The target is a DUF493 domain-containing protein from Bradymonadales.

Target sequence: MTERSSLLDKLKAVHEFPGSYVFKVIGTNSPEFISRVVQAAVIVLGEPSEISISTRESSGGKHLSVTLTVEVHEAEAVLDIYELLRVVEGVRFLL

Starting nanobody, numbered sequentially along the chain: QVQLQESGGGLVQAGGSLRLSCAASGNTSGVRVMGWYRQAPGKEREFVAAIGYGGSTLYADSVKGRFTISRDNAKNTVYLQMNSLKPEDTAVYYCASSGGRYWGQGTQVTVSS

Here is the predicted structure of the unmutated complex.
């Protein structure tokens, strides 16, 4: 059993698919950062999906906390989105 | 499992172009995201570009506007068109899928001044 396969089993045990999943990303306070975060989800999900985004400035306004809520149809999509979020320019923390 | 085979690397003068290909074989039904990474001597492997099954793309800032990733789903092949090449683009280029779970063997790109 592979590490990815084990993570998929754990996701399926805790979350329903299809269902709503929440990503929280902290990074650069810019519209371009928000766009890159959304694009990471779009790459995995295809056409624009049920994507809800809210943002909150971090202390001092230098950083932005982005909450991305998406409808995901399979656990694989969650892992693929995390993978892309890790390489988005400006990401500081991925929760 | 999935096997990835890169091709198209080589030596090119600065300002030139190369097109890399990555053919995927094996059990590709679960492969949603394909991408390119590169590693220059003495440096960590870095992200270059990714493409989803539906054609949406993401690029590293250092290559945006110069490189184009594309895919042909019928051939299970992903391409990286590299234009306006710079000596800084010299690296081994790796095709990758599903968060780097599957990697090709790499293809050398050398850009001379």
């Amino acid at each position: 059993m592979t590490e990815r396969s084990s993570l998929l089993d754990k996701l399926k045990a805790v979350h329903e698919f299809p269902g709503s999943y929440v990503f929280k990303v902290i990074g650069t306070n810019s519209p371009e950062f928000i766009s890159r975060v959304v694009q990471a989800a779009v790459i995995v999900l295809g056409e624009p999906s049920e994507i809800s985004i809210s943002t909150r400035e971090s202390s001092g306004g230098k950083h932005l906390s982005v909450t991305l809520t998406v409808e995901v149809h399979e656990a694989e999509a969650v892992l693929d989105i995390y993978e892309l979020l890790r390489v988005v320019e400006g990401v500081r923390f991925l929760l | 499992q999935v096997q990835l085979q890169e091709s198209g690397g080589g030596l090119v003068q600065a300002g030139g172009s190369l097109r890399l290909s990555c053919a995927a074989s094996g059990n590709t039904s679960g492969v949603r995201v394909m991408g390119w990474y590169r590693q220059a001597p003495g440096k960590e492997r870095e992200f270059v570009a990714a493409i989803g099954y539906g054609g949406s793309t993401l690029y590293a800032d250092s290559v945006k506007g110069r490189f184009t990733i594309s895919r042909d789903n019928a051939k299970n092949t992903v391409y990286l068109q590299m234009n306006s090449l710079k000596p800084e683009d010299t690296a081994v280029y790796y095709c990758a899928s599903s968060g780097g779970r599957y990697w090709g063997q790499g293809t050398q790109v050398t850009v001379s001044s």

All structures and outcomes here are computed predictions, and none has been tested by experiment.

Problem: The first step makes L58I in the binder's CDR2. Going by predicted binding, what is your call: keep, cut or indifferent?

Solution: Cut; predicted binding worsens sharply. L58 lightly brushes the target's hydrophobic I43, L84, V87 and V88, whereas the I58 design has no reliable bound pose. Isoleucine is just as greasy but branches closer to the backbone, so shape may matter here.

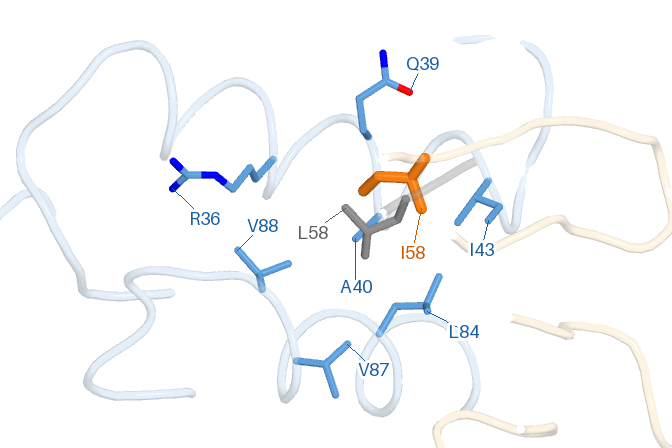
Binder edit L58I near target I43, L84, V87 and V88, with the old side chain gray, the new one orange and target residues blue. Dashes in these pictures mark polar contacts in a single prediction; only those that persist from model to model count as bonds in the text.

Problem: How does R32L, in the binder's CDR1, change predicted binding?

Solution: It erodes predicted binding. R32 forms a salt bridge with the target's E74, which uncharged leucine cannot do. The edited binder cannot be placed on the target with confidence.

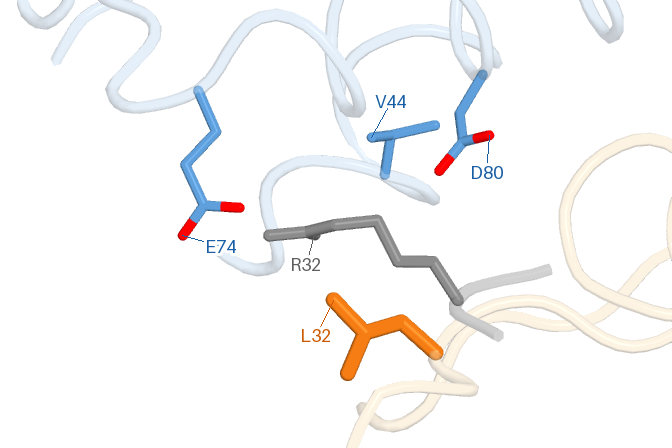
Binder edit R32L with target V44, E74 and D80.

Problem: What is the predicted binding verdict on I51Y in the binder's CDR2?

Solution: Unfavorable: weaker predicted binding. I51 only grazes the target's I43, yet with tyrosine no dependable pose emerges. So faint a contact does not explain the loss, though the larger ring might disturb the binder's own loop.

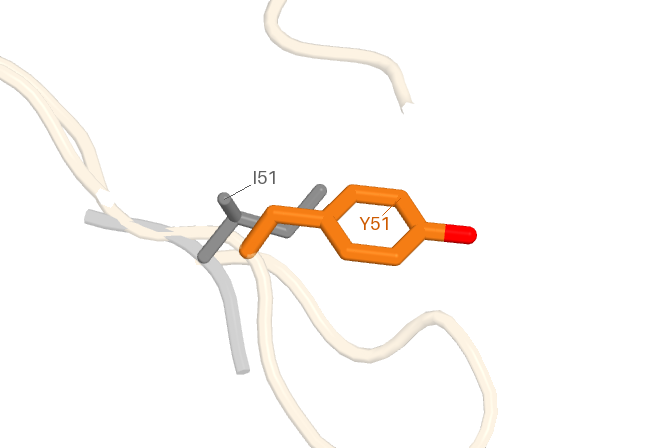
Binder edit I51Y, with no target residue close enough to draw.

Problem: How does R32Y in the binder's CDR1 affect the computed thermodynamic favorability of binding?

Solution: The computed favorability goes down, and the pose becomes uncertain. Tyrosine can donate a hydrogen bond but, like leucine, has no positive charge to pair with the target's E74. Together, the two edits suggest that the salt bridge helps locate the binder.

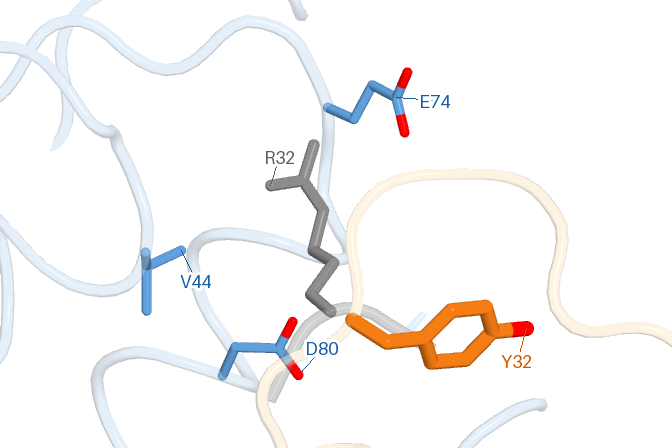
Binder edit R32Y with target V44, E74 and D80.

Problem: Does V33W in the binder's CDR1 help or hurt predicted binding?

Solution: It helps predicted binding, and the design becomes the current lead. Valine rests against the target's I43 and V44. Tryptophan keeps both, extends to D80 and L84, and hydrogen-bonds to D80. A broad ring with an NH donor seems to suit this mix of greasy and acidic surface, even though the binder's R101 loses contact with target R4.

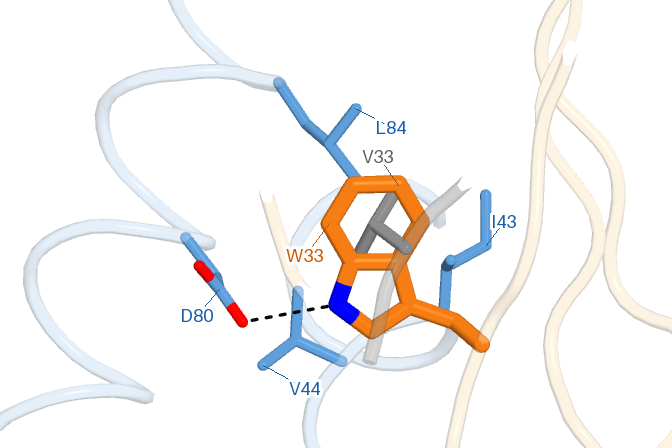
Binder edit V33W with target I43, V44, D80 and L84.

Problem: Make a call on S98A in the binder's CDR3: does the prediction say keep, cut or indifferent?

Solution: Cut; predicted binding worsens. Serine and alanine both sit at the fringe of the target's R4 and D80, so the contacts offer no explanation. The hydroxyl may support the loop or simply suit these charged surroundings.

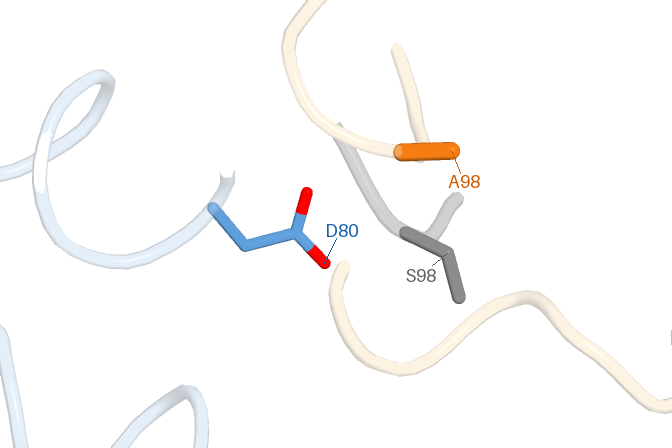
Binder edit S98A with target D80.

Problem: Briefly, what does S56A in the binder's CDR2 do to predicted binding?

Solution: It boosts predicted binding, and S56A joins V33W in the current lead. Serine hydrogen-bonds to the target's Q39 and lies against I43. Alanine gives up that bond but nestles against both V42 and I43. On this hydrophobic stretch of helix, a methyl group appears to be worth more than the polar contact.

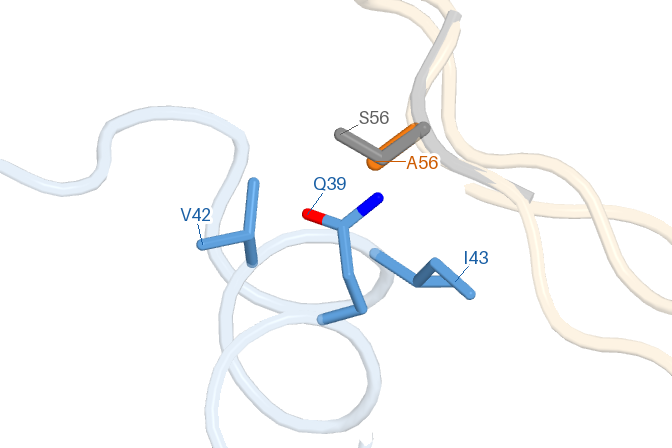
Binder edit S56A with target Q39, V42 and I43.

Problem: What verdict does the binding prediction give T28I in the binder's CDR1?

Solution: Indifferent: no real change is predicted, so the current lead keeps T28. Neither threonine nor isoleucine makes lasting contact with the target, which probably leaves the added hydrophobic surface with nothing to cover.

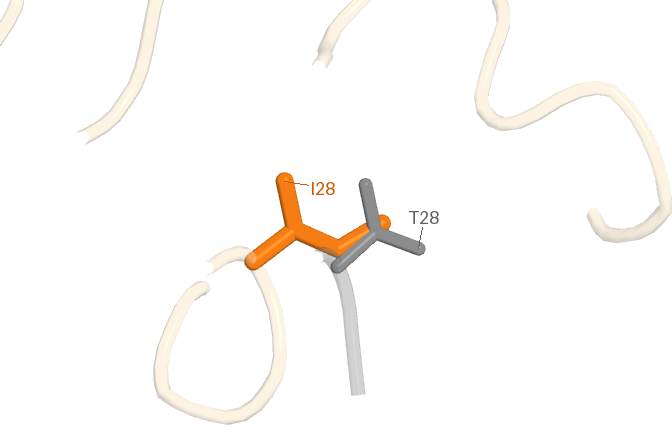
Binder edit T28I, with no target residue near enough to draw.

Problem: How is the modelled favorability of binding affected by G99S in the binder's CDR3?

Solution: It is essentially unaffected in the model, and G99 stays. Glycine skims the target's R4, D80 and E83, while serine hydrogen-bonds to D80 and leans on E83. However, the binder's W33 loses its own hydrogen bond to D80, so the edit may merely trade one donor for another.

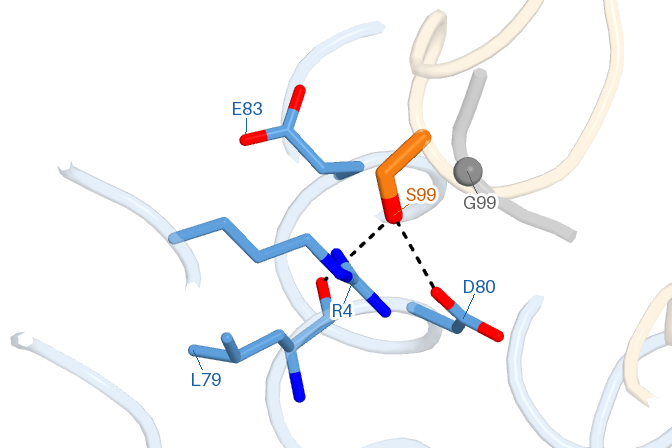
Binder edit G99S with target R4, L79, D80 and E83.

Problem: Is W33L in the binder's CDR1 expected to help or hurt binding?

Solution: It is expected to hurt a great deal. Leucine still meets the target's D80 and L84 but loses I43, V44 and the hydrogen bond to D80. Elsewhere, binder L58 shifts from target V88 to I43, and binder D61 gains a backbone hydrogen bond to target E89. These gains apparently cannot replace tryptophan's reach.

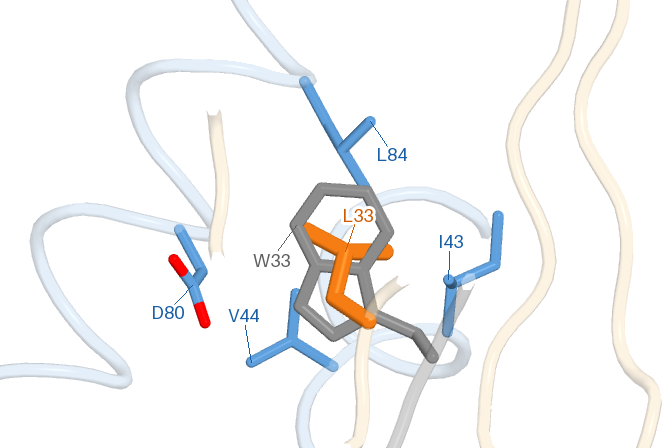
Binder edit W33L with target I43, V44, D80 and L84.

Problem: On predicted binding, would you keep G52S in the binder's CDR2, cut it or be indifferent?

Solution: Cut; predicted binding worsens greatly. Glycine lies just within reach of the target's I43, and serine presses against it. Binder A56 then loses target V42 and I43, and binder L58 loses target V88, although binder F47 picks up target L84. The added side chain seems to prop CDR2 away from the helix.

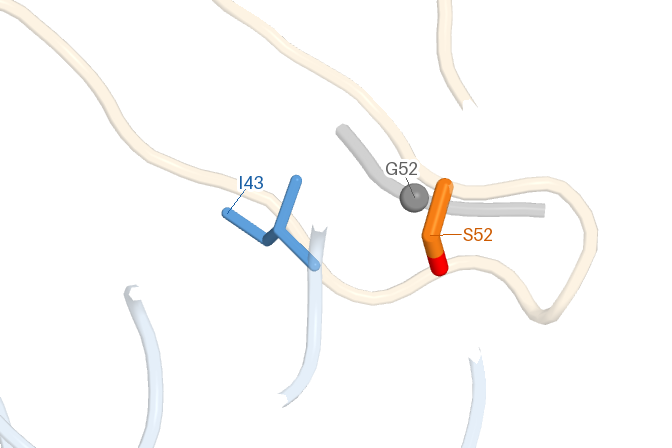
Binder edit G52S with target I43.

Problem: Explain how G52D in the binder's CDR2 changes predicted binding.

Solution: It severely erodes predicted binding, leaving no trustworthy pose. Where glycine makes only a glancing contact with the target's I43, aspartate brings both bulk and charge to a hydrophobic surface. Either could be responsible.

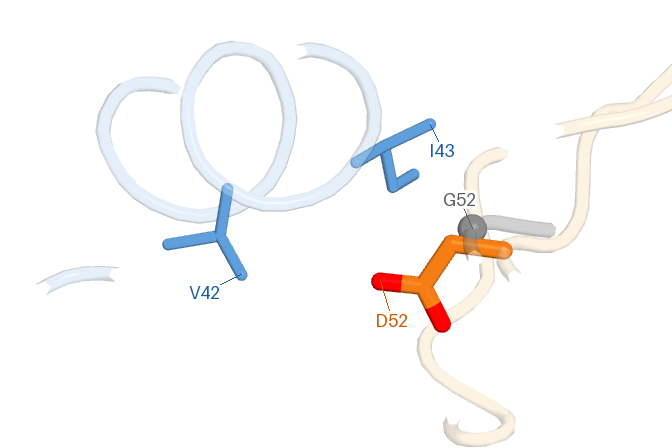
Binder edit G52D with target V42 and I43.

Problem: What is the predicted binding verdict on T57S in the binder's CDR2?

Solution: Indifferent: predicted binding holds about level, and T57 stays. Both residues make only slight contact with the target's Q39 and I43, so threonine's extra methyl group seems to contribute little.

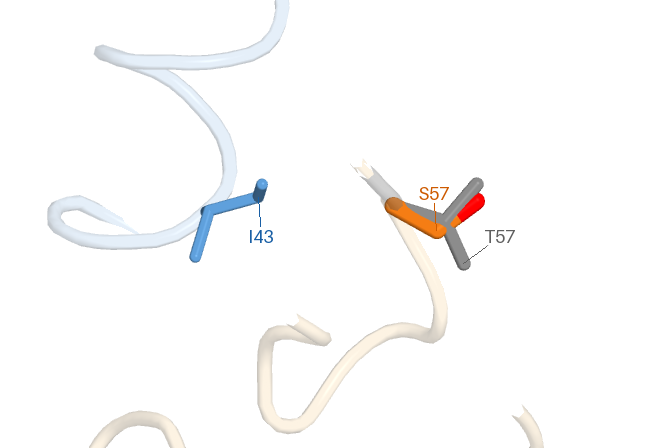
Binder edit T57S with target I43.

Problem: What happens to the computed favorability of binding with G52A in the binder's CDR2?

Solution: The computed favorability drops steeply, and no convincing pose remains. Alanine is small and nonpolar, so polarity alone cannot account for the results at this position. All three replacements suggest either that there is no room for a side chain beside the target's I43 or that the loop needs a backbone shape that glycine allows.

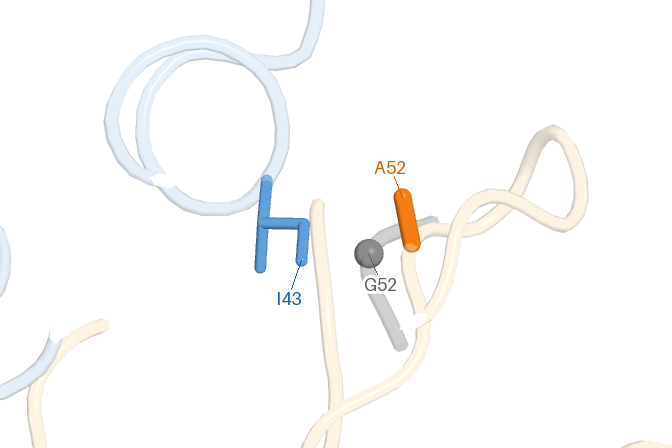
Binder edit G52A with target I43.

Problem: Does W33M in the binder's CDR1 help or hurt predicted binding?

Solution: It hurts predicted binding, though less than leucine does. Methionine retains the target's I43, D80 and L84 but loses V44 and the hydrogen bond to D80, and binder L58 slips off target V88. Its flexible chain plausibly covers more of tryptophan's footprint than leucine can, while still lacking the flat ring and NH donor.

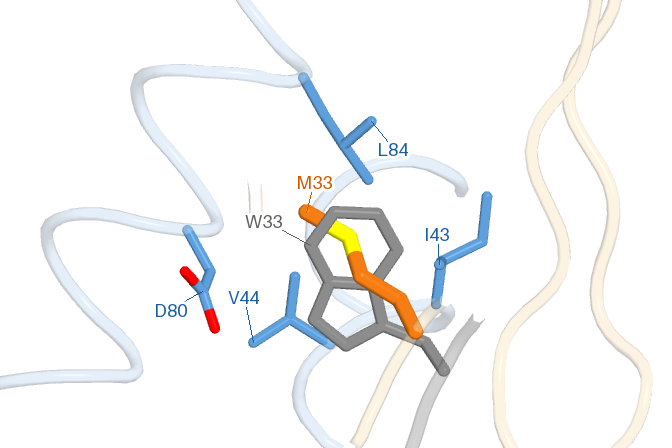
Binder edit W33M with target I43, V44, D80 and L84.

Problem: Give a call on R101P in the binder's CDR3: by the prediction, keep, cut or indifferent?

Solution: Keep; predicted binding improves greatly, and the current lead now carries V33W/S56A/R101P. R101 puts a positive charge close to the target's R4, also positive. Proline removes that pairing and sits against target E83. The interface also rearranges: binder R32 gains contact with target V44, A77 and D80, while binder W33 lets go of target I43 and D80, including the hydrogen bond. Relief of repulsion and a stiffer loop may both contribute, but this single edit cannot separate them.

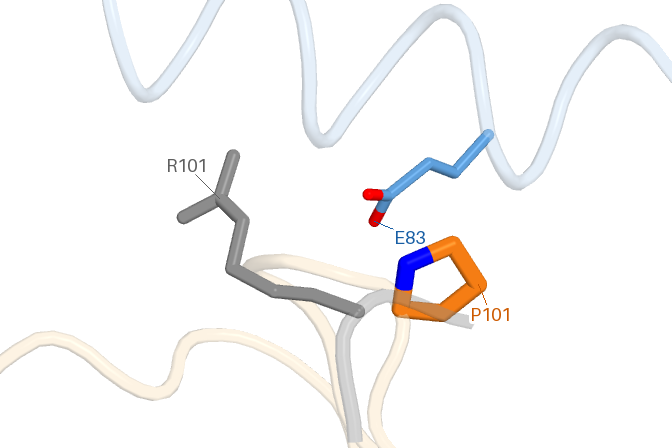
Binder edit R101P with target E83, the old binder laid onto the new pose.

Problem: In short, how does R32N in the binder's CDR1 alter predicted binding?

Solution: It erodes predicted binding heavily. In the current lead, R32 lies along the target's V44, E76, A77 and D80 and forms salt bridges with E74 and D80. Asparagine reaches only V44 and D80, with a hydrogen bond to the latter. Binder W33 regains target I43 and binder D61 forms a salt bridge with target R36, but these do not compensate. With the leucine and tyrosine results, this points to a need for a long, positive side chain.

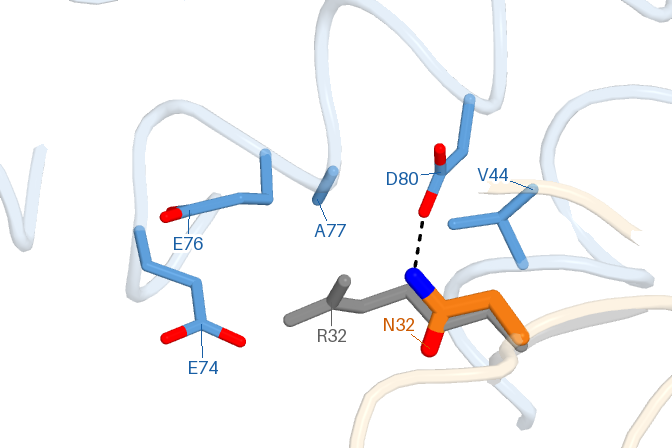
Binder edit R32N with target V44, E74, E76, A77 and D80.

Problem: What is the verdict on predicted binding for G99Y in the binder's CDR3?

Solution: Unfavorable: much weaker predicted binding. G99 now makes backbone hydrogen bonds to the target's R4 and E83, and tyrosine replaces them with a simple contact against R4. Again, binder W33 returns to target I43 and binder D61 pairs with target R36. Since serine is tolerated before R101P, a likely reading is that the large ring keeps the backbone from approaching closely.

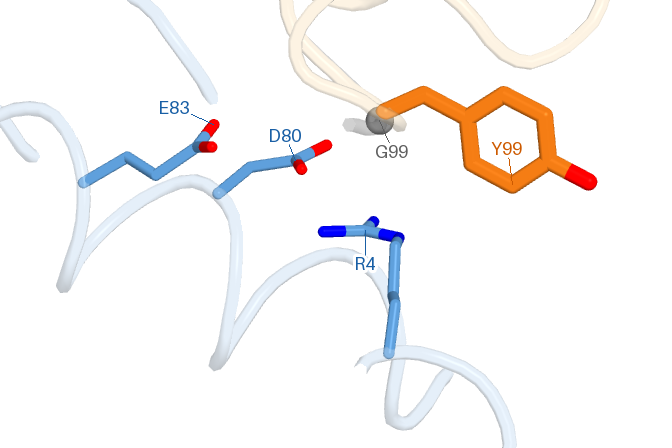
Binder edit G99Y with target R4, D80 and E83.

Problem: How is the computed thermodynamic favorability of binding affected by S98N in the binder's CDR3?

Solution: The computed favorability goes far down. Serine sits against the target's D80, and asparagine keeps that contact and adds a hydrogen bond. Yet binder G99 loses its backbone bond to target R4, and binder W33 trades target E83 for I43. Given that alanine also does worse, serine seems to offer polarity in a side chain small enough to leave its neighbors in place.

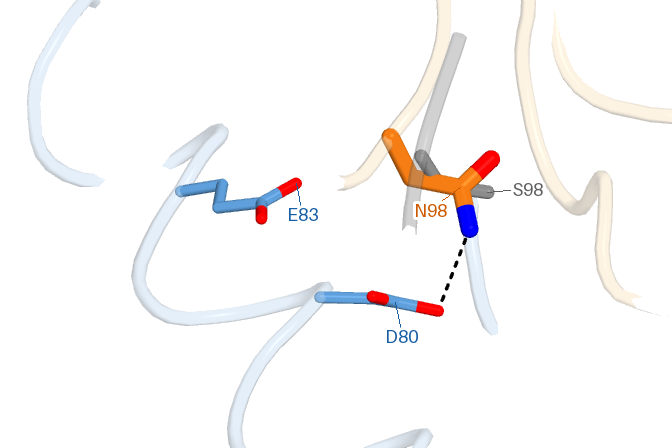
Binder edit S98N with target D80 and E83.

The best design overall is V33W/S56A/R101P, which has a confidently modelled interface and is predicted to bind far better than the starting nanobody.

Final sequence: QVQLQESGGGLVQAGGSLRLSCAASGNTSGVRWMGWYRQAPGKEREFVAAIGYGGATLYADSVKGRFTISRDNAKNTVYLQMNSLKPEDTAVYYCASSGGPYWGQGTQVTVSS

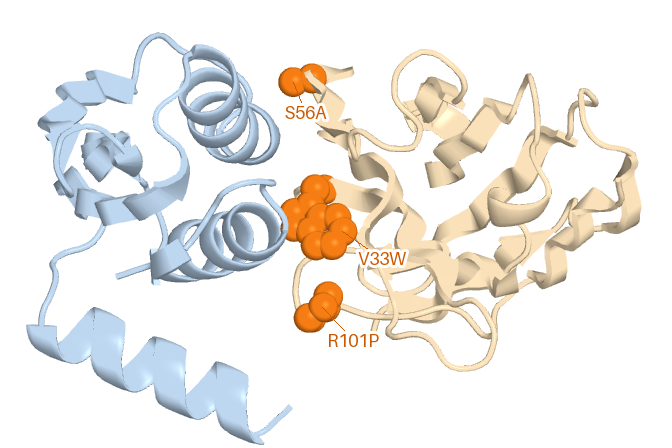
The whole final complex, with the target pale blue, the binder pale orange and the side chains that differ from the start shown as orange spheres.

The predictions favor a binder that matches both the acidic and the hydrophobic parts of the target's helical surface. On the acidic side, they favor arginine at binder position 32, long enough to lie across target V44, E76 and A77 and to pair with E74 and D80. Position 33 does best with tryptophan, which in the final pose rests on target E83 and L84 and hydrogen-bonds to E83. In CDR3, the preference is for compact residues: serine at 98 against target D80, glycine at 99 with its backbone bonded to target R4 and E83, and proline at 101 against target E83.

On the hydrophobic side, the predictions favor alanine at binder position 56 against target V42 and I43, glycine at 52, and the original I51 and L58, the last of which ends up against target R36. The binder's framework residues Y37 and F47 cover target V87, and binder T57 and D61 make backbone hydrogen bonds to target Q39 and E89, respectively. Of these four, only T57 is edited here, and serine serves about as well.

The predictions argue against a neutral residue at binder position 32, a smaller aliphatic one at 33, any side chain at 52, extra bulk at 98, a large ring at 99, and a positive charge at 101 facing target R4. They also give little reason to pursue a new hydrogen bond when it costs the neighboring residues their contacts.